Q: The target is an HTH arsR-type domain-containing protein: MKTPLYQVKAEFFKTLGHPVRIRVLELLSQREHAVAEMLPEVGVEPANLSQQLAVLRRAGLVTTRKEGSSVYYSLTSPRVAELLRVAREILTGVLSDQIQLLEDLTNSADR

The starting binder is a nanobody, numbered sequentially along its chain: DVQLVESGGGLVQPGGSLRLSCAASGFISENDDFGWFRQAPGKEREFIGAIFWYSGRTFYAISEKGRFTISRDNSKNTLYLQMNSLRPEDTAVYYCAKNFFGIVIIEEKYDYWGQGTLVTVSS

Modelled complex:
Amino acid sequence: MKTPLYQVKAEFFKTLGHPVRIRVLELLSQREHAVAEMLPEVGVEPANLSQQLAVLRRAGLVTTRKEGSSVYYSLTSPRVAELLRVAREILTGVLSDQIQLLEDLTNSADR
Amino acid sequence: DVQLVESGGGLVQPGGSLRLSCAASGFISENDDFGWFRQAPGKEREFIGAIFWYSGRTFYAISEKGRFTISRDNSKNTLYLQMNSLRPEDTAVYYCAKNFFGIVIIEEKYDYWGQGTLVTVSS
């Protein structure tokens, strides 16, 4: 089966397009984490986190290792971290333009 | 576990130049970015610009019109703010700060701050 690359890319970005999954990938960009370490950082129920981790693992974005009684998650590629850093650079420009527009409107209203 | 120390502030005449330094100690990851802020007496702290540590690219506040330049020296974990054509309105305490996984223009996302260095522009 041959799926056009733009459709494959779209499915990839849909996998990233969830707040909990993004937050998990951000945490793993700095180091590997056990589930117990991630849970307080993502602010969702344990079952929800487990579901999101399963989605990421099925997509090949995270992998696991066992150490003692703990399971640790890590990124399969450092390029995922690079992608998130590029996204932050892009959003900086987008949000800055939005903030400037709001400031211009506020200053005009004050006059 | 991160410490930031600004230096290079002082008294300078209008039209002058000044270079501020910010020495960072402790662990710096590829996901850390650094910003420069200032706070004039009686005013809110304002964003000047930032440097994305992993790429070295810079971003400046839209209100900044090219008088200030941010740079870095990776070997010394130090970033700089070169300020040219200084005006009395630039009188403020200047801060460097570290951002972890946040958008660099959002002040609340900066988790470590230096103590500040005073710049006074007066004749």

A: All structures and binding effects here are predicted, not measured, and may be mistaken.

Q: Binder Y54 rests on target R85, F101 touches target E26, S29 and R88, and G102 grazes R88. Would binding be better or worse after Y54R, F101L and G102P?

A: Far worse, by prediction, so the start remains the baseline. No reliable pose emerges. Losing two aromatic rings, placing arginine beside target R85 and stiffening CDR3 could each contribute.

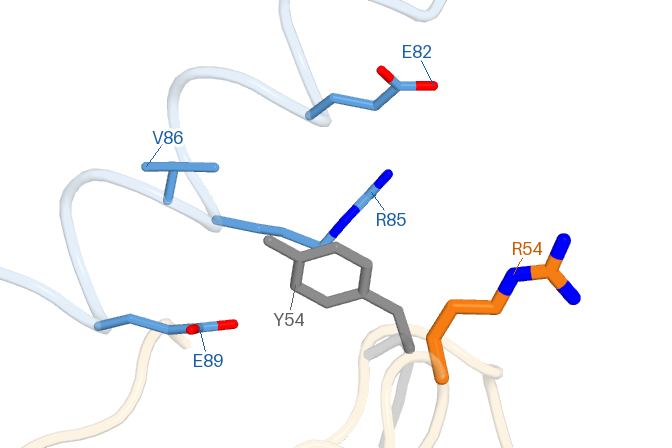
Y54R is laid onto the earlier pose near target E82, R85 and E89, with the old side chain gray, the new orange and target residues blue. Dashes in these pictures mark polar contacts in a single prediction; the text goes by what most predictions agree on, which may be fewer bonds.

Q: Binder F52 lies against target E89 and T92. Does binding get worse or better with F52Y, plus Y54Q and F101H?

A: Worse, most likely, and the model cannot place this mutant confidently. All three edits add polarity, which may weaken packing.

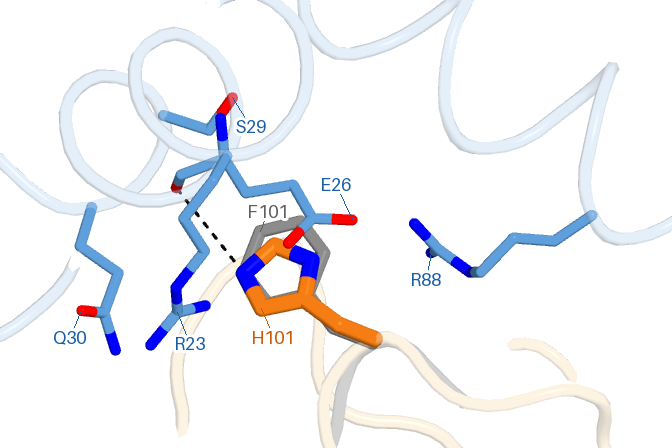
F101H is shown near target E26, S29 and R88.

Q: Binder V104, in CDR3, touches target T92. Is binding lost with V104P?

A: Yes, predicted binding declines, and the pose is uncertain. Proline restricts the backbone, perhaps unfavorably in this version of the loop.

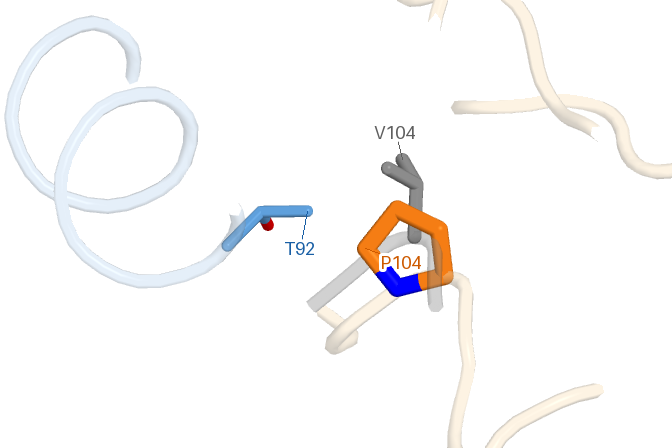
V104P is shown beside target T92.

Q: Binder D32, in CDR1, has no steady target contact. Would a D32Y mutant lose grip?

A: No, its modelled grip tightens, and it becomes the baseline. Y32 hydrogen-bonds to target Q30, as binder S29 and N31 now do too. Tyrosine probably reaches an amide that the shorter aspartate cannot.

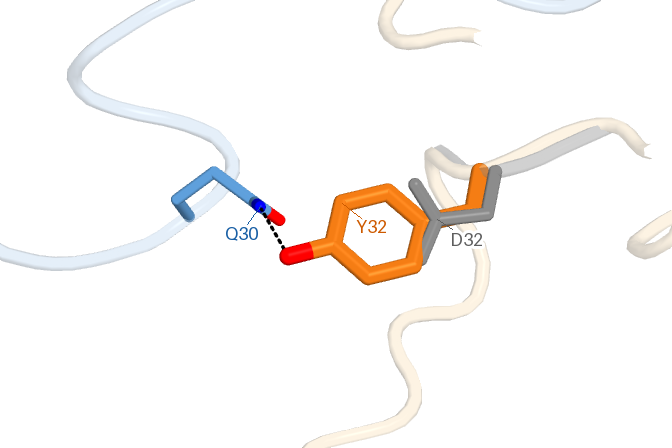
D32Y is shown beside target Q30.

Q: Binder R57 forms a salt bridge with target E89, F59 touches target T92 and S96, and F100 meets target Q30. Determine whether binding rises after R57H, F59H and F100Y.

A: No, predicted binding stays flat, so the baseline stands. H57, H59 and Y100 hydrogen-bond to target E89, S96 and Q30 respectively. These gains may just offset losing the salt bridge and binder Y32's hydrogen bond.

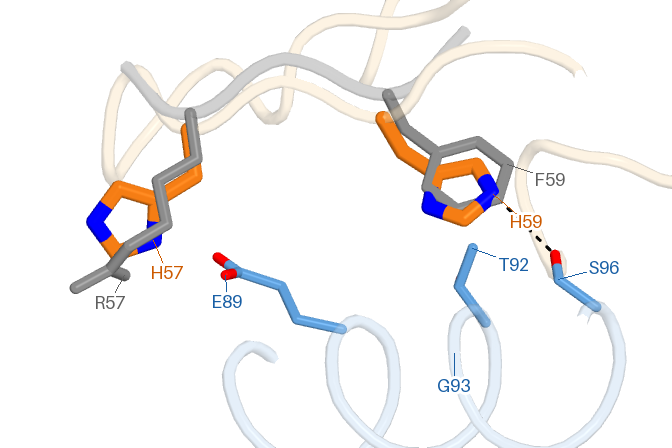
F59H and R57H are shown with target E89, T92 and S96.

Q: Binder S29 hydrogen-bonds to target Q30, binder E30 grazes target R85, and Y54 now bonds to target E82 while touching R85. Would binding be better or worse after S29R, E30S and Y54N?

A: Far worse, the prediction suggests, with no dependable pose. A more positive CDR1 may be unwelcome near target R85, and asparagine offers less packing surface than tyrosine.

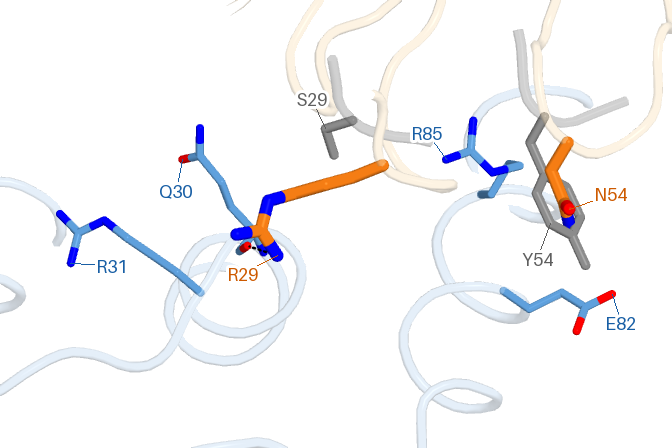
Y54N and S29R are shown with target Q30, E82 and R85.

Q: Binder F27 brushes target Q30, F100 leans on it, and S55 hydrogen-bonds to target E89. Does binding get worse or better with F27I, S55A and F100Y?

A: Much worse is the prediction, and the pose is unresolved. Alanine lacks serine's bonding hydroxyl, and F27 may support CDR1's shape, but neither edit is tested alone.

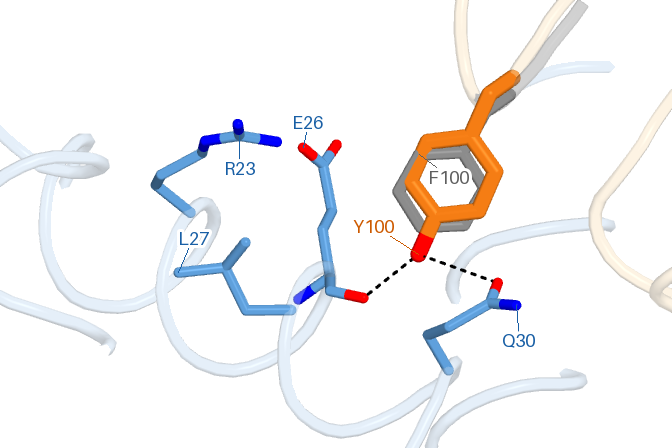
F100Y is shown near target E26, L27 and Q30.

Q: Binder I103 sits against target L91 and L95. Is binding lost with I103L?

A: No, it's preserved in the model, and the baseline keeps isoleucine. L103 touches both leucines plus target T92, suggesting that either hydrophobic shape suits this patch.

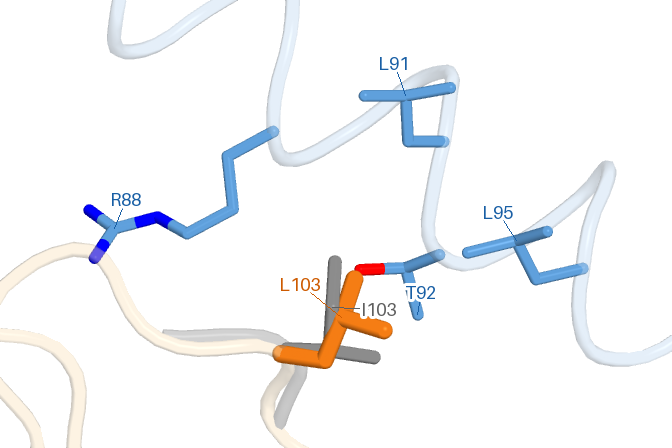
I103L is shown with target L91, T92 and L95.

Q: Beside binder I103, V104 touches target T92 and I105 touches target S96. Would a mutant with I103L, V104P and I105F lose grip?

A: No, its predicted grip tightens, and all three edits enter the baseline. L103 touches target L95, P104 meets T92, and F105 spans T92, L95, S96 and I99. The ring plausibly helps by covering successive helical turns, though its effect isn't isolated. V104P is unfavorable alone, so its neighbors seem to matter.

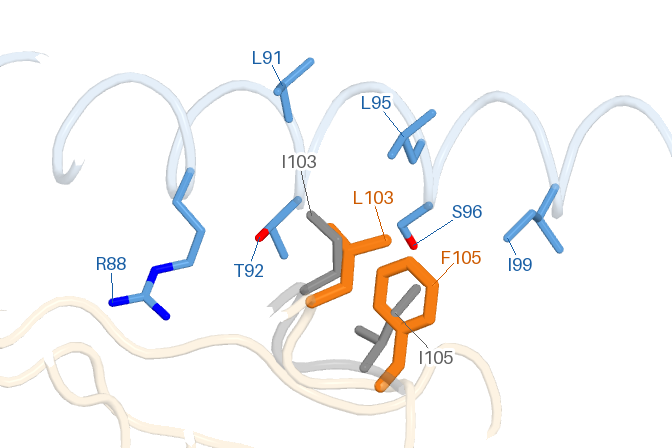
I105F and I103L are shown with target T92, L95, S96 and I99.

Q: Binder F101 now contacts target E26, L84 and R85, while binder W53 and E107 have no steady target partners. Determine whether binding rises after W53V, F101W and E107P.

A: Yes, computed binding rises, making this the baseline. W101 keeps those contacts, adds target R88, and hydrogen-bonds to target S29 and the E26 backbone. Its larger ring system and NH donor seem suited to this partly polar site, although the other edits may help through loop shape.

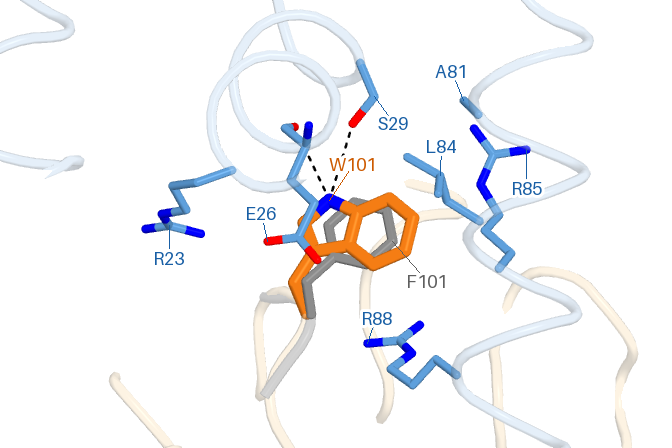
F101W is shown among target E26, S29, L84, R85 and R88.

Q: Binder N99 only skims target R88. Would binding be better or worse after N99W?

A: Far worse, as modelled. W99 still only skims it, while binder N31 loses hydrogen bonds to target Q30 and R88. The added bulk may displace CDR1.

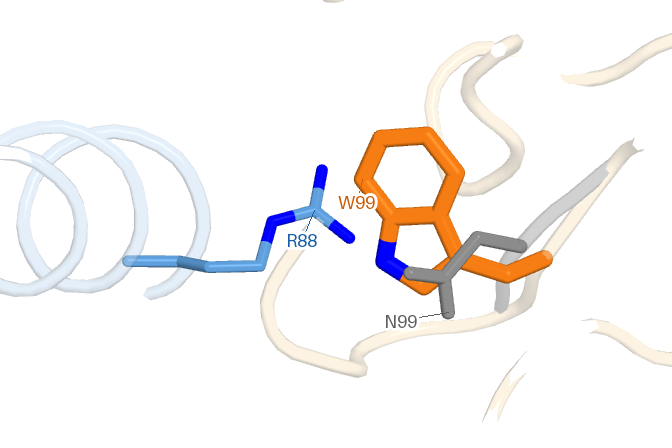
N99W is shown near target R88.

Q: Binder E30 now forms a salt bridge with target R85, W101 bonds to target E26 and S29, and L103 touches target L95. Does binding get worse or better with E30D, W101F and L103I?

A: Worse, according to the prediction. I103 keeps its contact, but the shorter D30 loses the salt bridge and F101 packs without hydrogen bonds. Those polar losses are the likely cost.

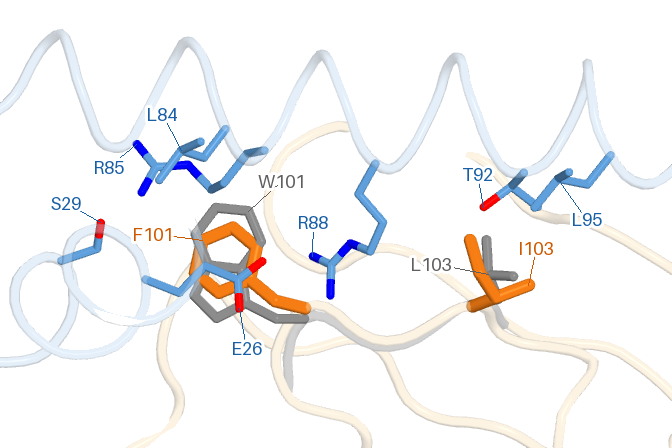
W101F and L103I are shown with target E26, S29, R85 and L95.

Q: Binder F27 grazes target Q30, F100 rests on it, and F59 covers target T92 and S96. Is binding lost with F27K, F59R and F100L?

A: Yes, predicted binding declines sharply. R59 gains a salt bridge to target D97 and a bond to the G93 backbone, L100 still touches Q30, and K27 has no steady contact. However, binder N31, Y32 and W101 each lose a hydrogen bond, so the removed rings may help position the loops.

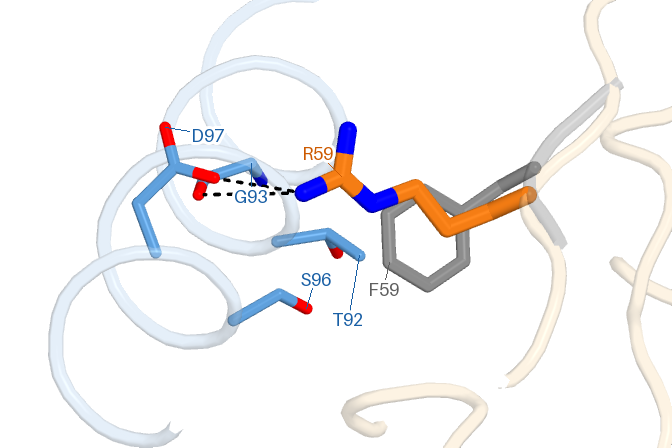
F59R is shown with target T92, G93, S96 and D97.

Q: Binder N31 hydrogen-bonds to target S29, Q30, R85 and R88, Y32 to target Q30, and W101 to target E26 and S29. Would a mutant with N31F, Y32D and W101F lose grip?

A: Yes, its grip is expected to loosen greatly. There is no trustworthy pose, but the edits remove bonding groups from three positions, probably dismantling the network around target S29 and Q30.

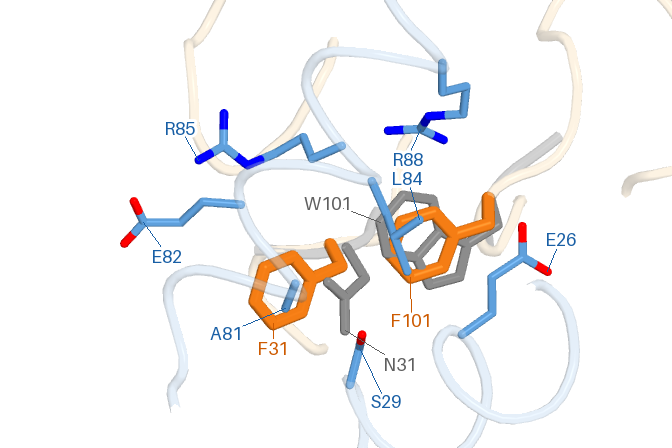
W101F and N31F are shown near target E26, S29, R85 and R88.

Q: Take binder N31 alone, with those same partners. Determine whether binding rises after N31A.

A: No, it falls in the model. A31 retains only its backbone hydrogen bond to target R88, which suggests that asparagine's side-chain amide matters in its own right.

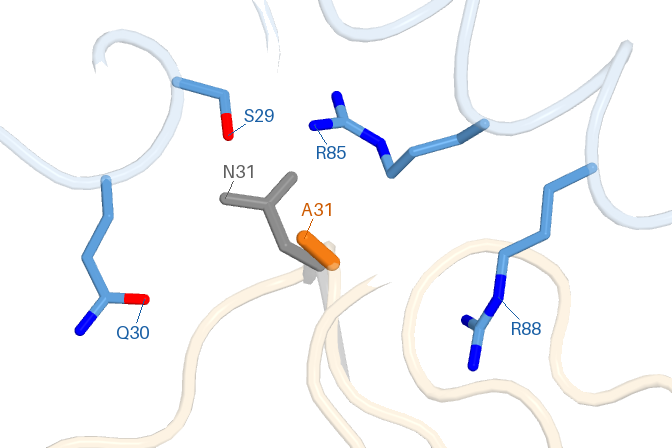
N31A is shown with target S29, Q30, R85 and R88.

Q: Binder F27 brushes target Q30, Y54 lies on target E82 and R85, and W101 bonds to target E26 and S29. Would binding be better or worse after F27M, Y54F and W101Y?

A: Far worse, by prediction. M27 has no steady contact and F54 keeps only target R85. Y101 touches target E26, L84 and R85 but makes neither of tryptophan's hydrogen bonds. Keeping aromatic rings at 54 and 101 seems insufficient, though F27M may share the blame.

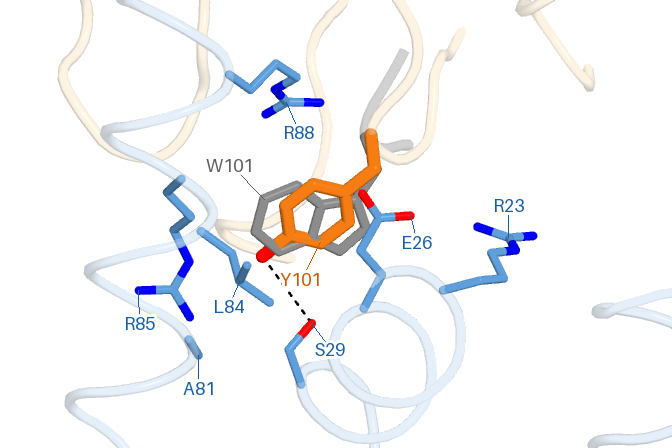
W101Y is shown among target E26, S29, L84 and R85.

Q: Binder E30 pairs with target R85, L103 touches target L95, and F105 spans target T92, L95, S96 and I99. Does binding get worse or better with E30R, L103V and F105Y?

A: Much worse is expected, with no convincing pose. Arginine may repel target R85, while a shorter valine and an added hydroxyl could fit the hydrophobic patch poorly.

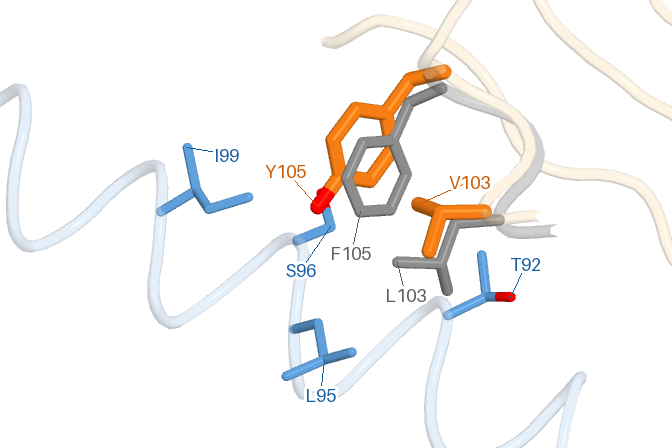
F105Y and L103V are laid onto the earlier pose beside target T92, L95, S96 and I99.

Q: Binder E30 lies against target R85 as well as pairing with its charge. Is binding lost with E30W alone?

A: Yes, computed binding drops steeply, and the mutant cannot be placed reliably. Tryptophan cannot form the salt bridge, and its bulk may crowd CDR1.

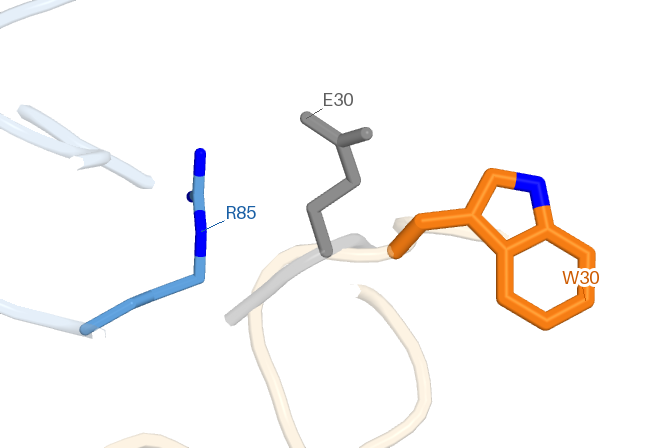
E30W is shown near target R85.

Q: Which design comes out best overall?

A: The baseline carrying D32Y, W53V, F101W, I103L, V104P, I105F and E107P. It is predicted to bind far better than the start, with moderate confidence in its interface. Its sequence is: DVQLVESGGGLVQPGGSLRLSCAASGFISENYDFGWFRQAPGKEREFIGAIFVYSGRTFYAISEKGRFTISRDNSKNTLYLQMNSLRPEDTAVYYCAKNFWGLPFIPEKYDYWGQGTLVTVSS

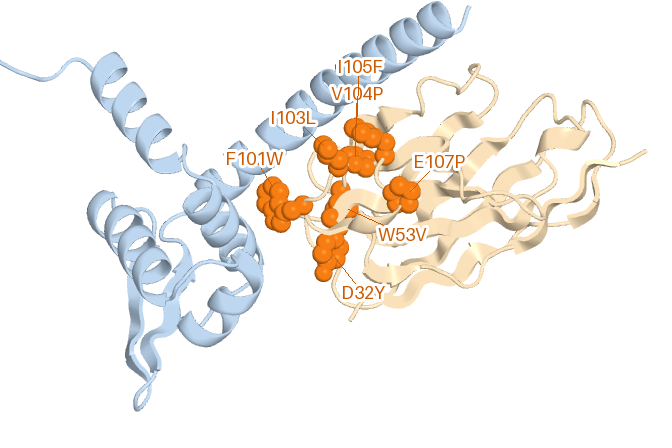
The final complex shows the target in pale blue, the binder in pale orange and side chains that differ from the start as orange spheres.

Q: What does this target want from a binder?

A: The predictions favor a polar network from CDR1: asparagine at 31 and tyrosine at 32 bonding around target S29 and Q30, with binder E30 and D33 pairing with target R85 and R88. In CDR3, they favor tryptophan at 101 for both packing and hydrogen bonding, then leucine or isoleucine at 103 and phenylalanine at 105 against the target helix around L95. In CDR2, aromatic F52, Y54 and F59 lie along the target from E82 to S96, while binder S55 bonds to target E89.

They disfavor alanine at binder position 31, tryptophan at 30 or 99, and proline at 104 without its neighboring edits. Every mutant replacing binder F27, Y54 or W101 also fares worse in the models, though always with other edits present. New contacts seem to pay only when the existing hydrogen-bond network largely survives.